How do you grip a helical surface where leucines and alanines lie right beside charged and polar side chains? A binder has to cover the greasy parts without stripping water from polar groups and leaving them unpaired. That was the problem posed by our target, a DUF465 domain-containing protein from Acidobacteriota.

The target sequence: MSTETEIRGRLLLNNEEYQQLAANHDSLDTRLAKLASQHYLSENEQAEEKTLKKRKLQIKDRMEHILRGSPRPSAQALKNSTESAASG

The starting design, a 77-residue minibinder: SEEEEEEARARRIIRRIVRIYLRFVRELSRDPSRAEKERILREFRRVIREVRRQTGNERVLNLANWAYKELRELINQ

Predicted structure:
């Protein structure tokens, strides 16, 4: 939990793609909330709603992918430790 | 230039938003009381109001809103 929090924080501070994905997700949420408040959706609005829901999921998947692709320091330290012991 | 100064200002505001967000995420991981959770949301809403007075930059505002929604989802889990 705290490790994931630190990685997410570094991504939000230093990774422009991650920042933009977060901002885009919010923009899509806002548009979807407006559509959901309407009693009637045109054919174009219905198609837009479907597209935006799919894009919102894609953004979350991409953000998760970036997060999981960030290396964990303990995994690398463990690998280095076993190699050093073998040479010992 | 004016564009470089505005981007630098936007980056400073984003860093502040993210640092506050991360502090509150850490506090939530410690399973605080309901009153503490409500205080966190009130304080973050205040941060957003301050940011709205400081800038009209849509990227900054959308990021602030995103961070608030993330805190709210963590609290409501």
């Amino acid at each position: 939990m705290s490790t994931e929090t630190e990685i997410r924080g570094r991504l939000l501070l230093n990774n422009e793609e991650y920042q933009q994905l977060a901002a885009n997700h919010d923009s899509l949420d806002t548009r979807l909330a407006k559509l959901a408040s309407q009693h009637y959706l045109s054919e174009n609005e219905q198609a837009e709603e479907k597209t935006l829901k799919k894009r919102k999921l894609q953004i979350k998947d991409r953000m998760e992918h970036i997060l999981r692709g960030s290396p964990r320091p303990s995994a690398q330290a463990l690998k280095n430790s076993t190699e050093s012991a073998a040479s010992g | 230039s004016e564009e470089e100064e505005e981007e630098a200002r936007a980056r400073r505001i984003i860093r502040r938003i993210v640092r506050i967000y991360l502090r509150f995420v850490r506090e939530l991981s410690r399973d605080p009381s309901r009153a503490e959770k409500e205080r966190i949301l009130r304080e973050f809403r205040r941060v957003i109001r301050e940011v709205r007075r400081q800038t009209g930059n849509e990227r900054v505002l959308n990021l602030a809103n995103w961070a608030y929604k993330e805190l709210r989802e963590l609290i409501n889990q």

Every structure here was computed, and every outcome reflects a prediction about the interface, not a measured affinity.

## Mutant 1: W66I

W66, on binder helix 3, lay against the target's L12, A22, H25 and M63. With isoleucine there, predicted binding was far weaker, and the starting design remained the running best. No reliable pose emerged. A short, branched side chain probably could not span the patch that the ring had covered.

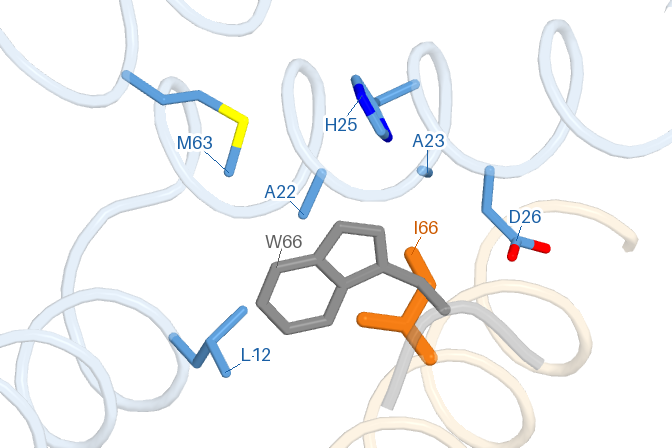
W66I, with the old side chain gray, the new one orange, and target residues including L12, A22, H25 and M63 blue. Here and below, any dashes link polar atoms that lie close in one sampled model; the text goes by what most predictions agree on, which may be fewer bonds.

## Mutant 2: V18M/L22S/N62K

On binder helix 1, V18 touched target L12 and L13, and L22 covered target G9. On helix 3, N62 met target A23 and D26. The mutant ranked far lower and could not be placed with confidence. Serine may have left the glycine uncovered, but any of the three mutations could have been responsible.

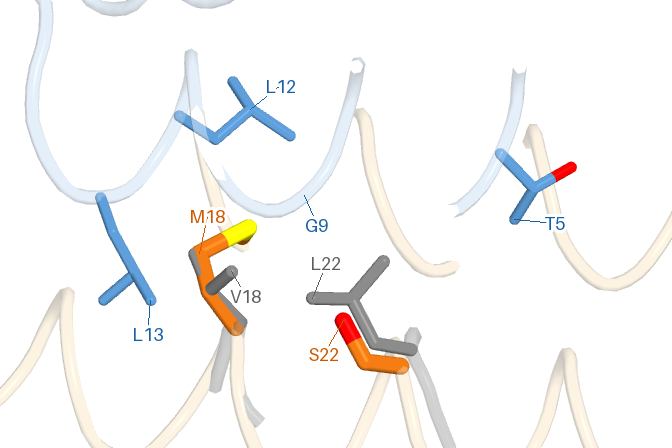
V18M and L22S beside target T5, G9, L12 and L13.

## Mutant 3: V18I/Y21I/S29T

Along binder helix 1, V18 touched target L12 and L13, Y21 leaned on L12, and S29 grazed target M1. The combination was predicted to impair binding severely, and its pose was uncertain. Losing the ring at position 21 was one plausible cause, though it was not tested alone.

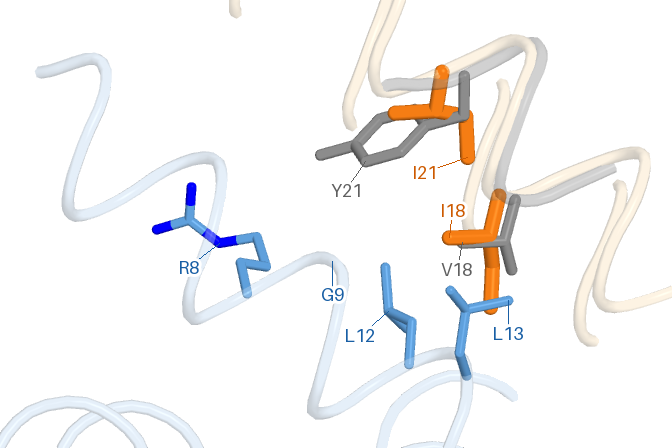
V18I and Y21I, overlaid on the earlier pose, near target R8, G9, L12 and L13.

## Mutant 4: I20T/N65R/W66F

I20 on binder helix 1 had no lasting contact. On helix 3, N65 brushed target D26, and W66 covered the patch around target L12. Predicted binding was essentially unchanged, so the mutations were not kept. R65 formed a salt bridge with target D26, and F66 retained the tryptophan's partners, suggesting that another aromatic ring could serve where isoleucine had not.

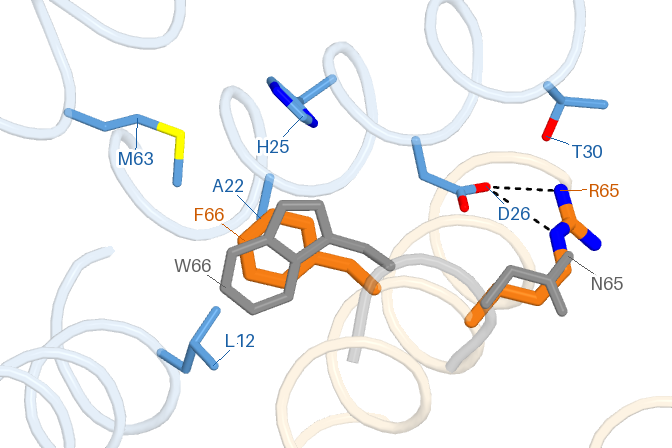
W66F and N65R with target L12, A22, H25, D26 and M63.

## Mutant 5: K69R

K69, on binder helix 3, formed salt bridges with target D26 and D29. Arginine was expected to make a weaker binder. Yet it kept both bridges and added packing against D29, so the contacts did not explain the loss.

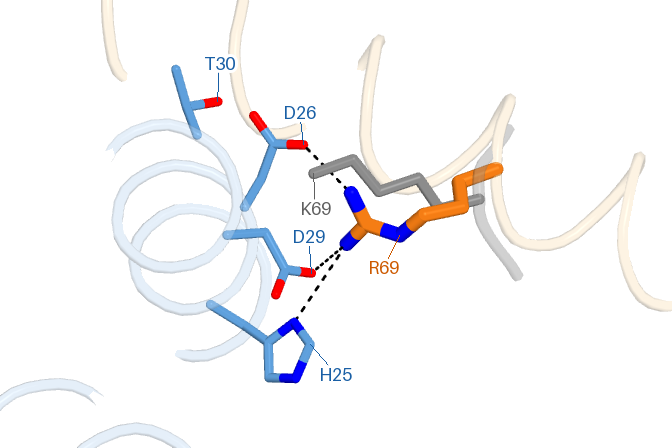
K69R near target H25, D26, D29 and T30.

## Mutant 6: V18I/N62H

Binder V18 sat against target L12 and L13, and binder N62 against target A23 and D26. Predicted binding was far stronger, and this became the running best.

I18 kept both leucines. H62 kept the asparagine's partners, reached target S27 and hydrogen-bonded to D26, although binder R59 lost its hydrogen bond to target Q19. Histidine offers a flat ring and a hydrogen-bond donor together, which may suit a spot where alanine borders aspartate. Isoleucine's extra carbon may also have helped, and the two effects could not be separated.

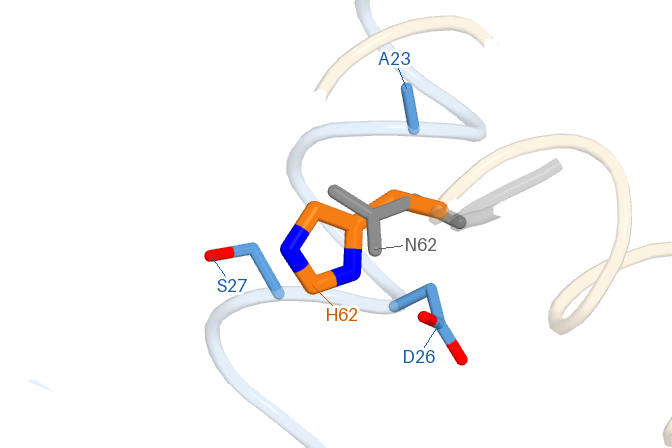
N62H with target A23, D26 and S27.

## Mutant 7: S29N

S29, near the end of binder helix 1, only skimmed target M1. Asparagine was predicted to improve binding and was carried forward. It hydrogen-bonded to target T3, probably thanks to its longer reach. Elsewhere, binder I18 picked up target Q19, and binder L22 picked up target R10.

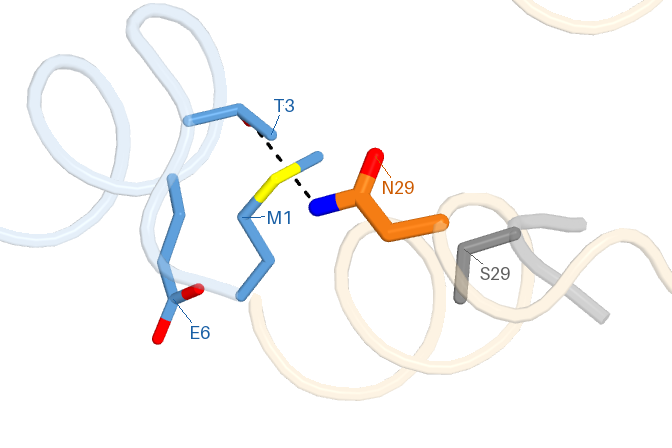
S29N beside target M1, T3 and E6.

## Mutant 8: I14R/R16E/A67M

On binder helix 1, I14 rested on target Q19, while neither R16 nor helix 3's A67 had a regular partner. The mutant ranked about level with the running best and was set aside. R14 hydrogen-bonded to target Q19 and M67 reached target L12, but binder R11 lost its salt bridge to target E16. Gains and losses may have cancelled.

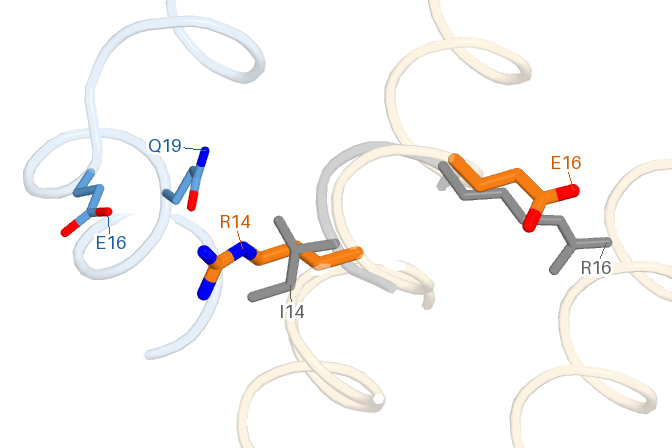
I14R and R16E with target E16 and Q19.

## Mutant 9: L22Y/H62Y

Binder L22 now lay over target E6, G9 and R10, while H62 engaged target A23, D26 and S27. With two tyrosines, predicted binding was weaker. The binder shifted, Y22 moved onto target L13, Y62 lacked the hydrogen bond to target D26, and binder I18 lost target L12 and Q19. One or both rings may have been too bulky for the earlier fit.

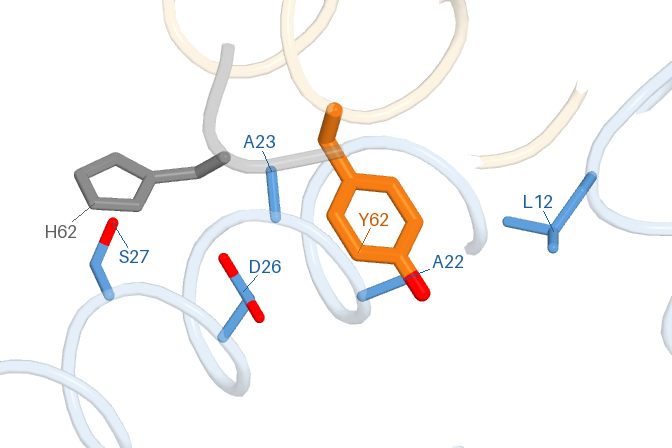
H62Y among target L12, A22, A23, D26 and S27.

## Mutant 10: R19L/N29S/L63K

On binder helix 1, R19 brushed target L13 and N29 hydrogen-bonded to target T3. L63, on helix 3, lightly touched target L12, Q19, A22 and A23. This mutant was expected to be a much weaker binder, and it gave no trustworthy pose. N29S undid an earlier gain, and lysine may have forced a charge into mostly nonpolar surroundings.

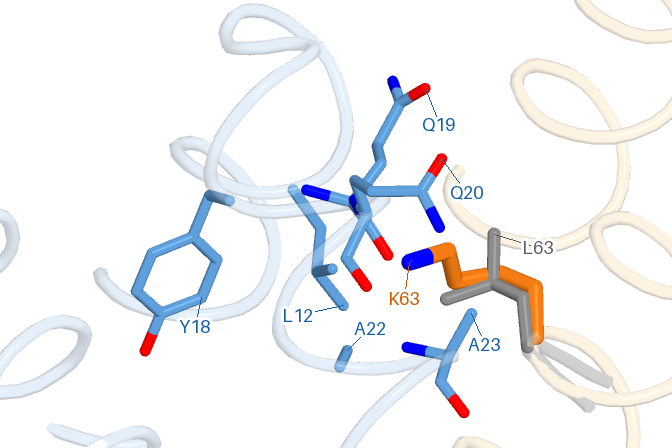
L63K, overlaid on the earlier pose, near target L12, Q19, A22 and A23.

## Mutant 11: E58P

E58, on binder helix 3, made no sustained contact with the target. Proline left predicted binding much the same and was not retained. It made no steady contact either. Proline often disrupts helices, but was perhaps tolerated so near the start of this one.

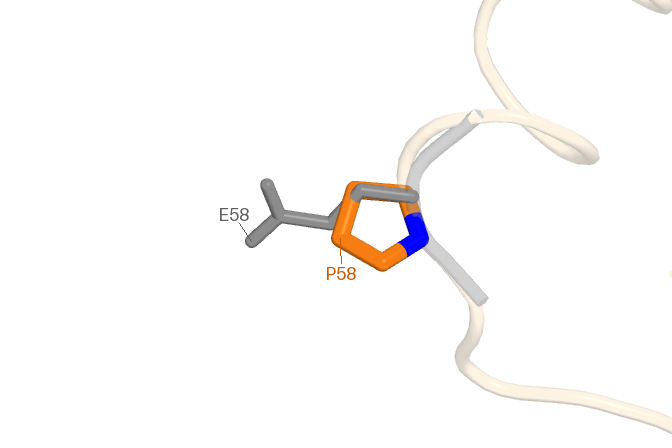
E58P, with no target residue close enough to draw.

## Mutant 12: R26W/H62F

R26, on binder helix 1, formed a salt bridge with target E6, though close to the positive charge of target R10. Binder H62 hydrogen-bonded to target D26. The pair of mutations ranked lower.

W26 found no stable partner, and F62 touched target A22, A23 and D26 without the hydrogen bond. The pose shifted, with the same contacts gained and lost elsewhere as in mutant 9. Both mutants had removed the histidine, which pointed to its value without isolating it.

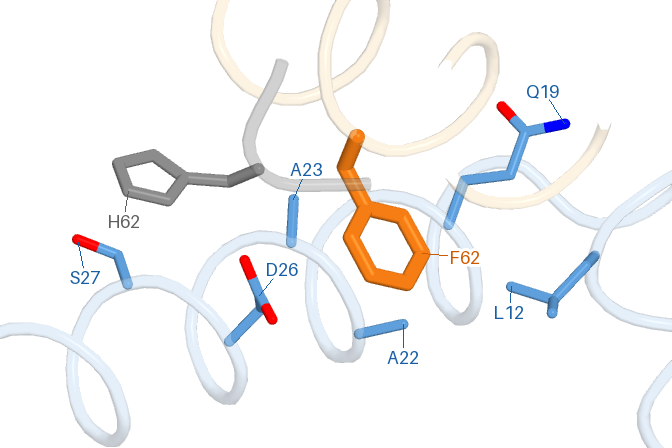
H62F near target A22, A23, D26 and S27.

## Mutant 13: Y21F/E36T/A67M

Binder Y21 leaned on target L12, while E36 on helix 2 and A67 on helix 3 had no persistent contacts. Predicted binding was stronger, and all three mutations joined the running best.

F21 settled over target T5 and G9, M67 took up target L12, and T36 stayed off the interface. Binder L63 also closed onto target A22 and A23. The likely benefit was broader nonpolar coverage. A67M had brought no net gain in mutant 8, so it may have needed the phenylalanine, but no single mutation could be credited.

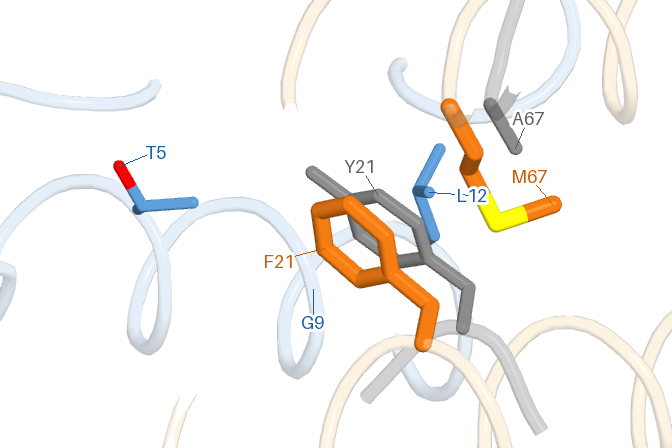
Y21F and A67M with target T5, G9 and L12.

## Mutant 14: R59K

R59, on binder helix 3, lay against target Q19 and hydrogen-bonded to it. Lysine made little difference to predicted binding, so arginine stayed. K59 bonded to both target Q19 and Q20, suggesting that either long donor could serve here.

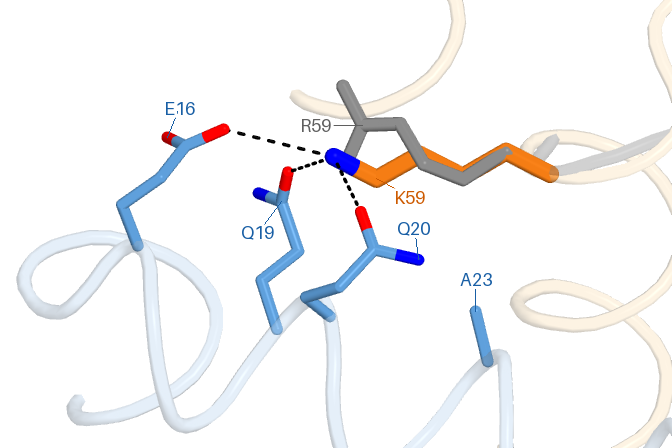
R59K beside target E16, Q19, Q20 and A23.

## Mutant 15: I18Q/W66F

Binder I18 covered target L12 and L13, and W66 now touched target R8, L12, A22, D26 and M63. These mutations were predicted to impair binding greatly.

Q18 still touched both leucines and even hydrogen-bonded to the backbone of target L12. F66 met only target A22, H25 and M63, while binder L63 lost target A22 and A23. Since W66F had been tolerated in mutant 4, the likelier cause was glutamine, whose amide would be costly to bury against leucines.

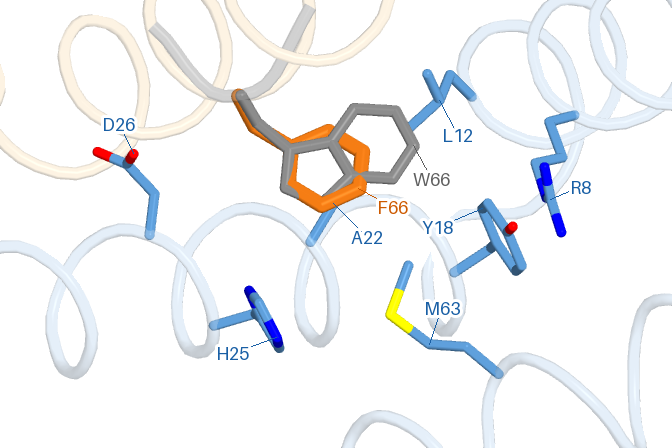
W66F with target R8, L12, A22, H25, D26 and M63.

## Mutant 16: L61Y/W66F

L61, on binder helix 3, had no steady partner, while W66 spanned its patch from target R8 to M63. The ranking hardly moved, and the running best stood. Y61 made no lasting contact, and F66 kept only target A22 and M63. That this smaller footprint seemed sufficient strengthened the case against I18Q.

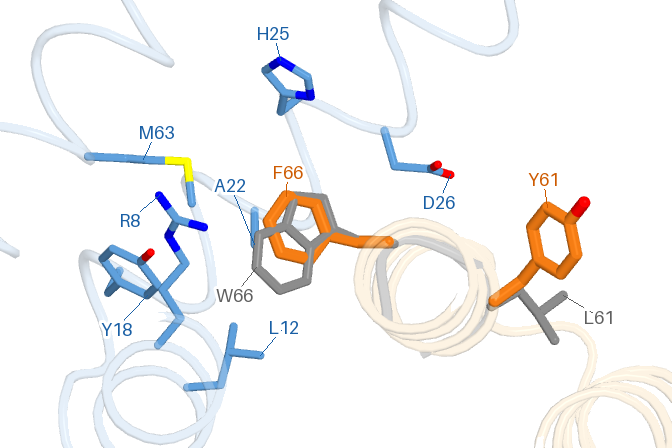
W66F and L61Y, with target residues including L12, A22 and M63.

## Mutant 17: E5R/L22I/W66F

On binder helix 1, E5 had no regular contact and L22 covered target E6 and G9. W66 again held the patch around target L12 and A22. Predicted binding stayed about the same, and nothing was carried forward. R5 found no partner, I22 covered target G9 and R10, and F66 touched target A22 and M63. Both interface swaps preserved nonpolar character, which probably made them tolerable.

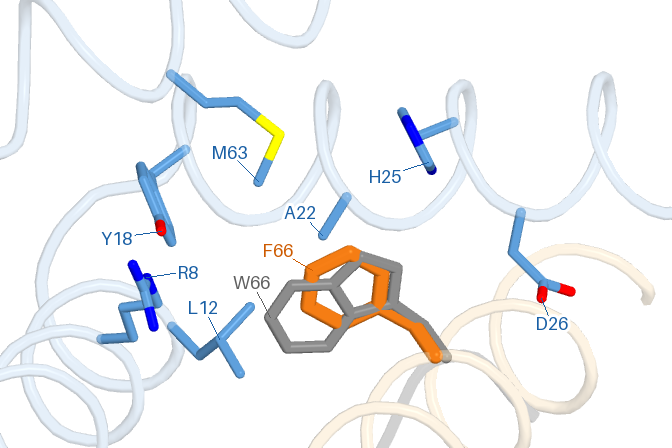
W66F near target R8, L12, A22 and M63.

## What the target wanted

The best design overall was mutant 13, which carried V18I/Y21F/S29N/E36T/N62H/A67M. Its interface was modelled with confidence, and its predicted binding was far stronger than that of the starting design.

Its sequence: SEEEEEEARARRIIRRIIRIFLRFVRELNRDPSRATKERILREFRRVIREVRRQTGNERVLHLANWMYKELRELINQ

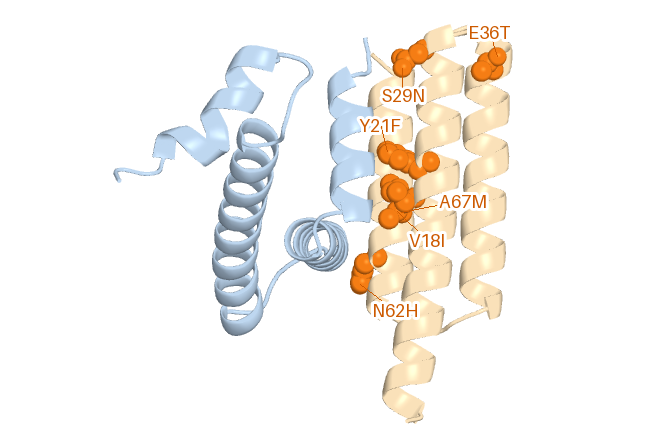
The final complex, with the target pale blue, the binder pale orange, and side chains that differ from the start as orange spheres.

So what should we take away? On binder helix 1, the predictions favored nonpolar cover: isoleucine at 18 against target L12 and L13, phenylalanine at 21 over target T5 and G9, and leucine or isoleucine at 22. At the polar edge, binder R26 paired with target E6, and asparagine was favored over serine at 29, bonding to target S2 in the final model.

On helix 3, they favored an aromatic ring at 66, either tryptophan or phenylalanine, with nonpolar L63 and M67 alongside. Around target D26 and D29, they favored histidine at binder position 62 and lysine at 69.

They argued against isoleucine at 66 and arginine at 69, each tested alone. Less directly, they argued against polar side chains at 18, 22 or 63, losing the ring at 21, tyrosine at 22, and larger rings at 62. An extra hydrogen bond or salt bridge was no guarantee of stronger predicted binding, and the favored designs added polar contacts while keeping the target's leucines under nonpolar cover.